Researcher: This nanobody covers a helix, a nearby strand and the C-terminal tail of a bacterial YraN family protein.

The target sequence is: MNMKNLYLYGKLFTEDFFTNMKNLGKITESIAEKFLIKNGYKILEKNYWLKRYGEIDIIAKKDKIYYFYEVKALKENSIFDPSIHYSSQKKKRLEKLVLYYTNKHNIDEYIRGLITIKIGKKIKIKKYENV

The starting nanobody is: QVQLVESGGGSVQAGGSLRLSCAASGSRGIMNTAGWYRQAPGKQRELVAAISTSGITVYADFVKGRFTISRDNAKNTVYLQMNSLKPEDTAVYYCKADNRISPNTPLWRAYWGQGTQVTVSS

The predicted pose of the binder on its target:
Amino acid sequence: MNMKNLYLYGKLFTEDFFTNMKNLGKITESIAEKFLIKNGYKILEKNYWLKRYGEIDIIAKKDKIYYFYEVKALKENSIFDPSIHYSSQKKKRLEKLVLYYTNKHNIDEYIRGLITIKIGKKIKIKKYENV
Amino acid sequence: QVQLVESGGGSVQAGGSLRLSCAASGSRGIMNTAGWYRQAPGKQRELVAAISTSGITVYADFVKGRFTISRDNAKNTVYLQMNSLKPEDTAVYYCKADNRISPNTPLWRAYWGQGTQVTVSS
Repeated sequence: MNMKNLYLYGKLFTEDFFTNMKNLGKITESIAEKFLIKNGYKILEKNYWLKRYGEIDIIAKKDKIYYFYEVKALKENSIFDPSIHYSSQKKKRLEKLVLYYTNKHNIDEYIRGLITIKIGKKIKIKKYENV
Repeated sequence: QVQLVESGGGSVQAGGSLRLSCAASGSRGIMNTAGWYRQAPGKQRELVAAISTSGITVYADFVKGRFTISRDNAKNTVYLQMNSLKPEDTAVYYCKADNRISPNTPLWRAYWGQGTQVTVSS
């Protein structure tokens, strides 16, 4: 097997493929952003990162409510369970970032959520907000 | 409705200590995340410290280890232990709590107390 090239599901993997995997993350986040804008959200932050507090993919606002969204790409055939995605440690990191941001900005109403995106023949978008 | 009642304010000399308390009462609402803000005359209200239900804490930079936030979930009460007080700490201190009444309701909402005066004289 060539060290530059790997096969997965009969497809050739190259250095260009791994660059495209990085671009998939950016594409996924762009899809989520456009979806939120189409649905009347104002995007406040993208890829928001605080040292020692963690990161969140999108902070948005609609009306008076602030939304803290993670964005996750899913494989077309995958089964996704949002309860498994939010391990106890991941919940603590999200809690810390939300605590910091909401108190720094005097936010009165907010929702924490996850946006999943399946990219195949069609794009399927789901929001999970009871997290 | 959740009502937040602050207590423990008062006057002290510089270098002294005070312990602020904030108790939630009135409704079934439980304090989830809670914190303390302060406001001096002519200044904007600023974060002092905040604490989550799991005990994760955030402090403003000016605290510099002098204040400690803690909570007693059984009493639905949040505390701010204030040590090595300076005249610059003179302000009205407000309790804030975020509440999510039901796990089936995604919305978090902030509630505020009426404030308690802290005065530090030199």

How do they meet?

Modeller: The binder's CDR1, CDR2 and framework lie along the target helix from K92 to N103, while CDR3 pairs with the backbone at target D108 and Y110 and reaches the tail. Numbering is sequential along each chain, without an antibody scheme. All structures and effects on binding here come from computation, with no experiment behind them. Each design is compared with the best so far, the parent sequence.

Researcher: What does T33R in CDR1 do?

Modeller: It brings a large predicted loss. The small threonine rests against target L99, whereas with arginine the complex cannot be modelled reliably. A long, charged side chain probably fits poorly against this hydrophobic spot.

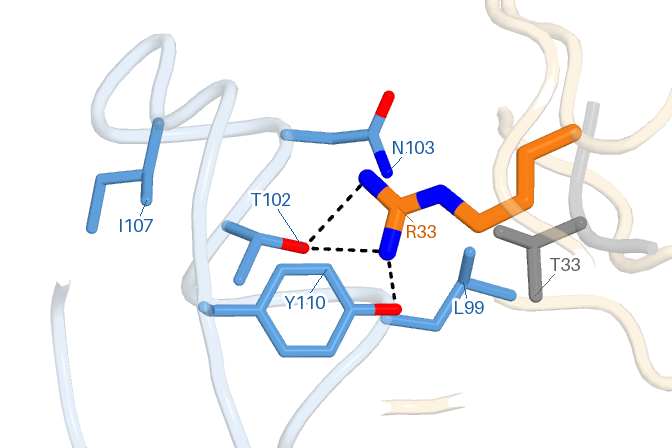
T33R near target L99, T102 and Y110, with the old side chain gray, the new one orange and target residues blue. In every panel, a dashed line is a polar contact in that particular model; a bond that most other predictions lack is treated as absent in the text.

Researcher: And V58F in CDR2?

Modeller: That swap is predicted to be neutral. Valine touches target Y53 and L99, and phenylalanine keeps only Y53. The ring seems tolerated without adding anything, so valine stays.

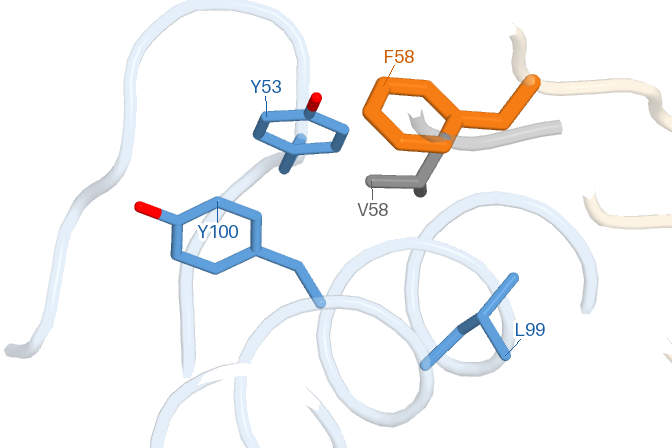
V58F with target Y53, L99 and Y100.

Researcher: What about A50E, also in CDR2?

Modeller: Predicted affinity is lower. Glutamate meets target L99 as alanine does, but binder V58 loses that leucine, and binder K96 loses its hydrogen bond to the target I107 backbone. Extra bulk and charge beside a leucine may be the cost.

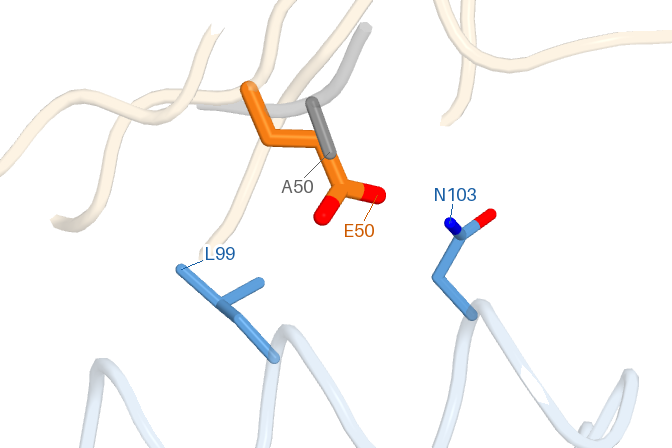
A50E beside target L99 and N103.

Researcher: How does N32E in CDR1 fare?

Modeller: It is predicted to be beneficial and joins the parent sequence. The contacts don't explain why: neither residue touches the target consistently. Binder K96 again loses its bond to target I107, so that bond appears dispensable.

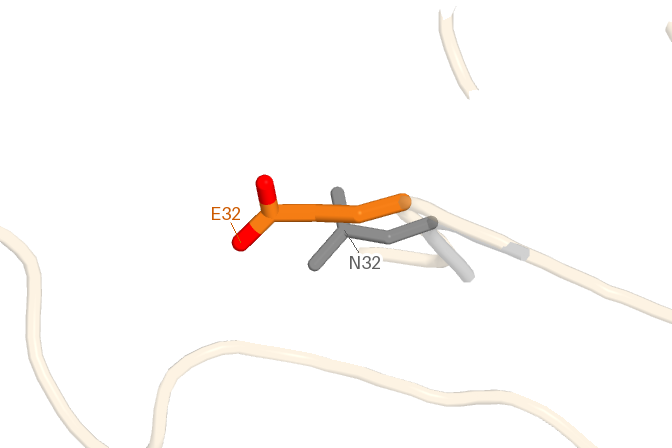
N32E, with no target residue close enough to draw.

Researcher: What happens with D98A/R100L/W108Y in CDR3?

Modeller: The combination is computed to be unfavorable. Alanine gives up the aspartate's hydrogen bond to target Y110. Leucine removes a positive charge near target R112, but also the arginine's bond to the target V131 backbone. Tyrosine keeps the tryptophan's contacts and adds a hydrogen bond to target R112. The lost polar contacts may outweigh the new one, though no swap is isolated.

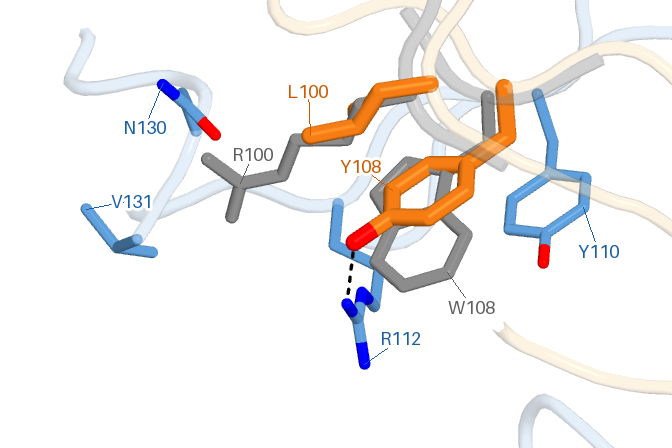
W108Y and R100L with target Y110, R112, N130 and V131.

Researcher: And T33S/S54G/D98A, spread across the CDRs?

Modeller: This design shows a predicted loss. The smaller residues only graze their target partners: serine 33 at L99, glycine 54 at E95 and alanine 98 at Y110. The hydrogen bonds to E95 and Y110 from these positions disappear, but the blame cannot be apportioned.

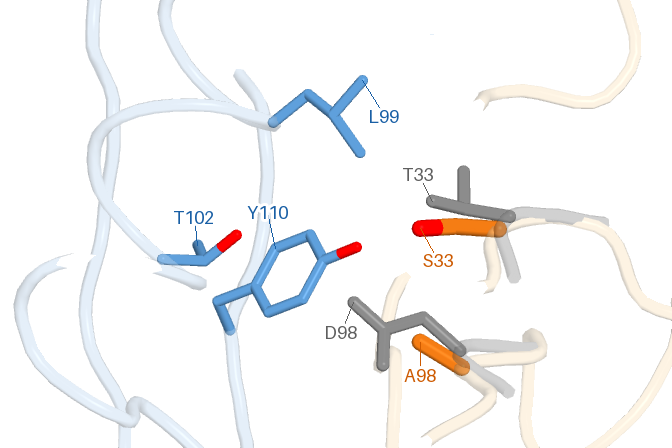
D98A and T33S near target L99, T102 and Y110.

Researcher: What does S54R in CDR2 give?

Modeller: It is predicted to be deleterious. The serine's hydrogen bond to target E95 becomes a salt bridge, and binder I56 now touches E95 too. Target K91 and K92 are nearby, so repulsion, or the cost of ordering a flexible arginine, may outweigh the charge pairing.

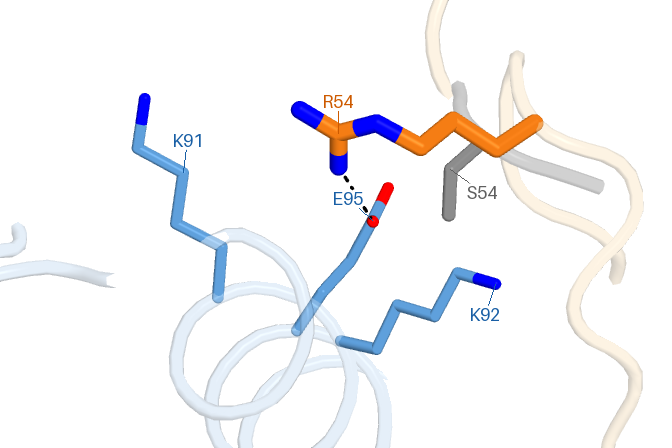
S54R with target K91, K92 and E95.

Researcher: How about I56Y in the same loop?

Modeller: Predicted affinity is essentially unchanged. Isoleucine lies against target K92 and K96, while tyrosine contacts target Y53, K96 and L99, leaving K92 to binder S54. That looks like an even trade, and the parent sequence stands.

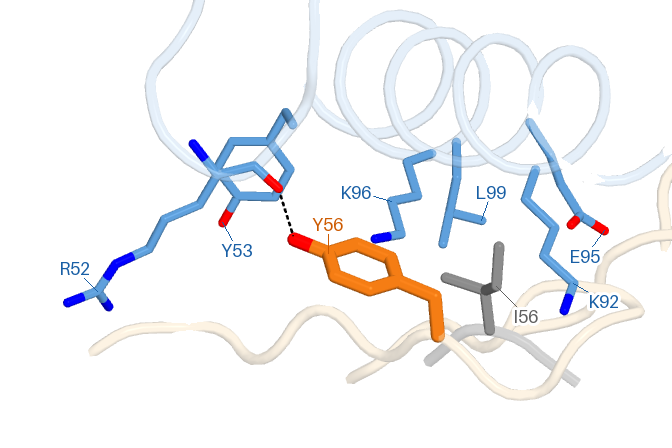
I56Y among target Y53, K92, K96 and L99.

Researcher: What comes of A50Y/T105L/A110M, in CDR2 and CDR3?

Modeller: A large predicted loss. Tyrosine 50 still meets target L99, and position 105 skims target N130 either way. Methionine 110 keeps the backbone bond to target D108, but its side chain presses against target T102 and Y110. Binder L47 loses target N103, and binder R100 loses its bond to target V131. Enlarging the alanines may wedge the proteins apart, though the effects cannot be separated.

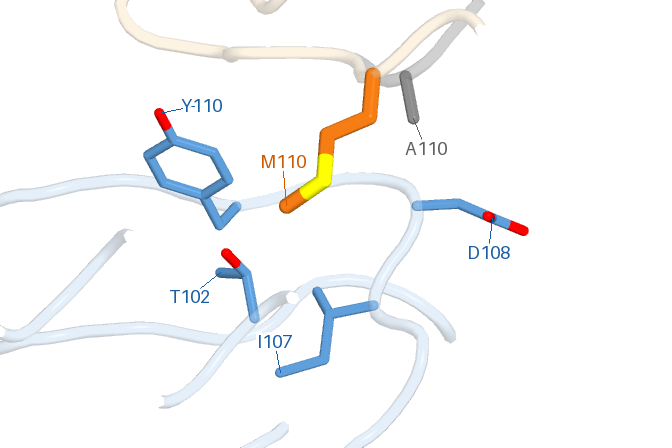
A110M with target T102, I107, D108 and Y110.

Researcher: And I56Y/V58L/W108Y, in those same loops?

Modeller: This is a predicted gain, and all three swaps enter the parent sequence. Tyrosine 56 lies against target K92 and K96, whose long hydrocarbon stems suit a ring. Leucine 58 trades target Y53 and L99 for Y100. Tyrosine 108 preserves the contacts with target Y110 and R112 and adds a hydrogen bond to R112. Binder S54 gains a backbone bond to target E95, while binder Y37 loses packing against target N103. I56Y alone is computed to be neutral and W108Y also appears in an unfavorable design, so the credit belongs to the set.

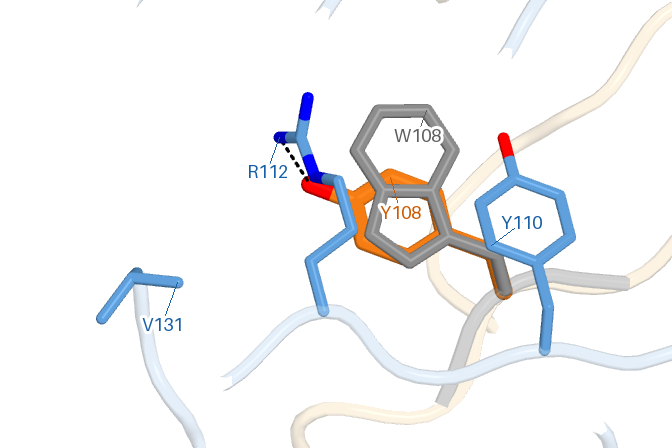
W108Y with target Y110, R112 and V131.

Researcher: What about T33S/D98A/T105S, in CDR1 and CDR3?

Modeller: It is predicted to be neutral and is not kept. Serine 33 loosens the contact with target L99, alanine 98 drops the hydrogen bond to target Y110, and serine 105 only brushes target N130. Tolerance of the first two swaps makes S54G a suspect in the earlier T33S/S54G/D98A loss, although the parent sequence differs.

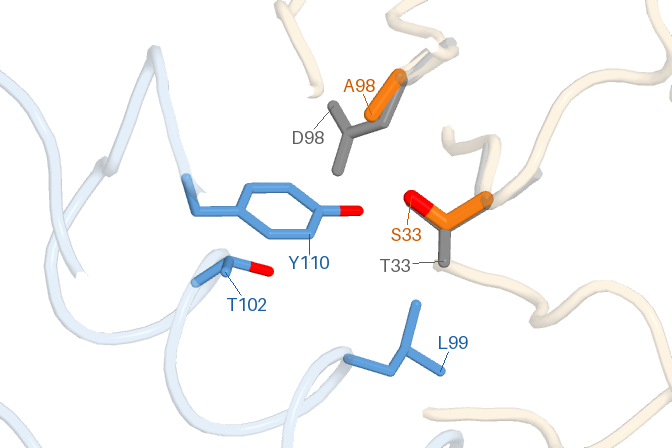
D98A and T33S beside target L99, T102 and Y110.

Researcher: How does R100K/L107F/R109Q in CDR3 do?

Modeller: It is computed to be strongly unfavorable. Lysine 100 keeps the hydrogen bond to target N130. Phenylalanine 107 retains target I65 and I111 but loses E109, and glutamine 109 touches that glutamate without the arginine's salt bridge. Weaker engagement of target E109 is a plausible cause, but no swap is tested alone.

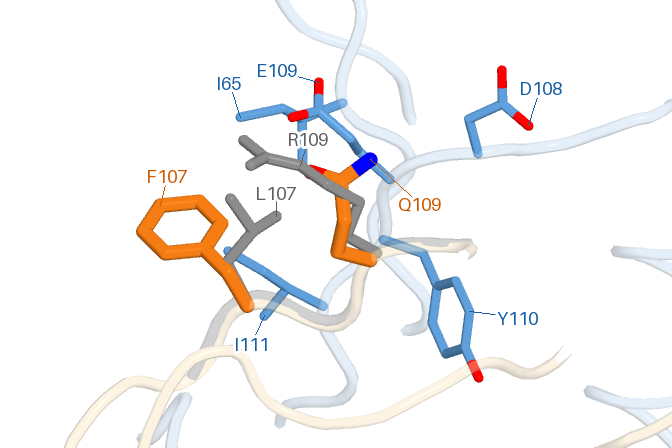
L107F and R109Q with target I65, E109 and I111.

Researcher: And T33S by itself?

Modeller: Predicted affinity stays about the same. Serine makes only glancing contact with target L99 and Y110, so the threonine's methyl group seems to contribute little. The parent sequence keeps threonine.

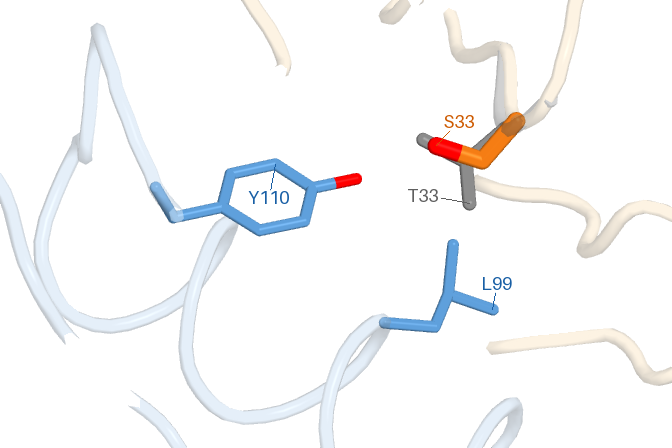
T33S near target L99 and Y110.

Researcher: What does A110H in CDR3 do?

Modeller: Predicted affinity is much lower. Histidine keeps the backbone bond to target D108, adds a bond to the target I107 backbone, and swaps the alanine's packing against D108 for target T102 and Y110. Methionine reaches the same spot, which suggests that large side chains crowd it despite making new contacts.

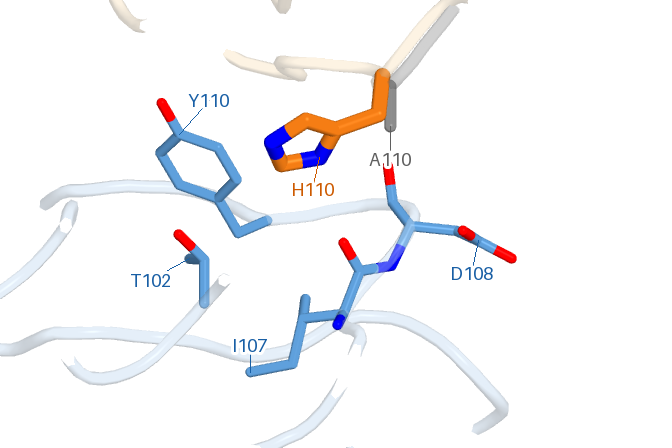
A110H with target T102, I107, D108 and Y110.

Researcher: And P106F in that loop?

Modeller: The swap is predicted to be deleterious. Proline nestles against target I111 and E129, whereas phenylalanine leaves I111 and lies against E129 and N130. Binder R100 also loses its bond to target N130. Proline probably supplies both a close fit and a stiffer loop.

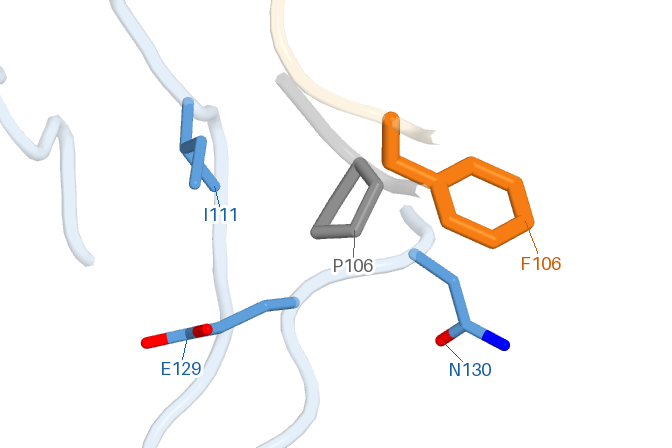
P106F with target I111, E129 and N130.

Researcher: What about A50G/Y56R/Y108D, in CDR2 and CDR3?

Modeller: The predicted loss is large, and no dependable binding arrangement emerges, so explanations rest on the old contacts. Glycine removes the methyl against target L99, arginine brings positive charge toward target K92 and K96, and aspartate removes the ring against target Y110 and R112. Any of these could contribute.

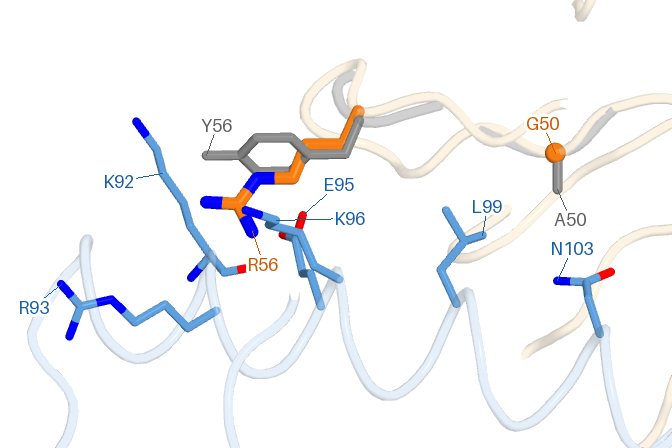
Y56R and A50G, laid onto the parent sequence's pose, near target K92, K96, L99 and N103.

Researcher: Which design is best overall?

Modeller: The one carrying N32E/I56Y/V58L/W108Y. Its predicted affinity is much higher than the starting nanobody's, and its interface is modelled with confidence.

Its sequence is: QVQLVESGGGSVQAGGSLRLSCAASGSRGIMETAGWYRQAPGKQRELVAAISTSGYTLYADFVKGRFTISRDNAKNTVYLQMNSLKPEDTAVYYCKADNRISPNTPLYRAYWGQGTQVTVSS

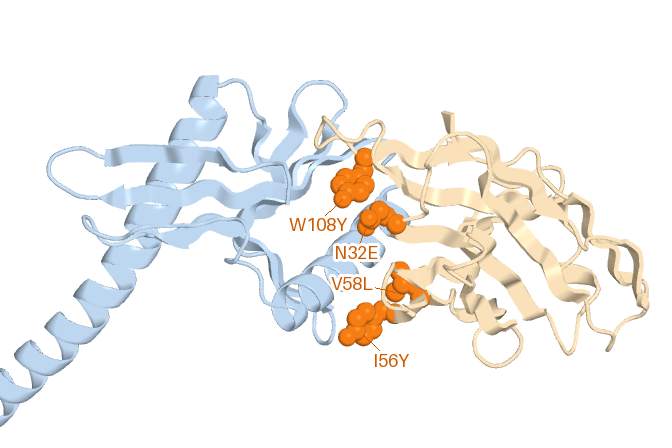
The whole final complex, with the target pale blue, the binder pale orange and side chains that differ from the start as orange spheres.

Researcher: So what does this target want from a binder?

Modeller: Along the helix, the predictions favor small binder residues at 33 and 50 against target L99, and serines at 52 and 54 bonding to target E95. Binder Y37 and L47 hold target N103 throughout most designs, though neither is varied. Binder Y56 against the target lysines and L58 against target Y100 are favored as a set with Y108. Binder E32 is also favored, for no visible reason.

In CDR3, they favor backbone pairing from binder 108 and 110 to target Y110 and D108, with an aromatic residue at 108 and alanine at 110. Binder P106 and L107 supply compact hydrophobic contact with target I111, while binder R109 pairs with target E109, although the evidence for L107 and R109 comes from a combined design. The bond from binder D98 seems less important.

They disfavor arginine at binder 33 or 54, glutamate at 50, phenylalanine at 106 and bulk at 110. On this surface, a new salt bridge or hydrogen bond can come with a predicted loss, so a side chain's fit appears to matter more than the contacts it adds.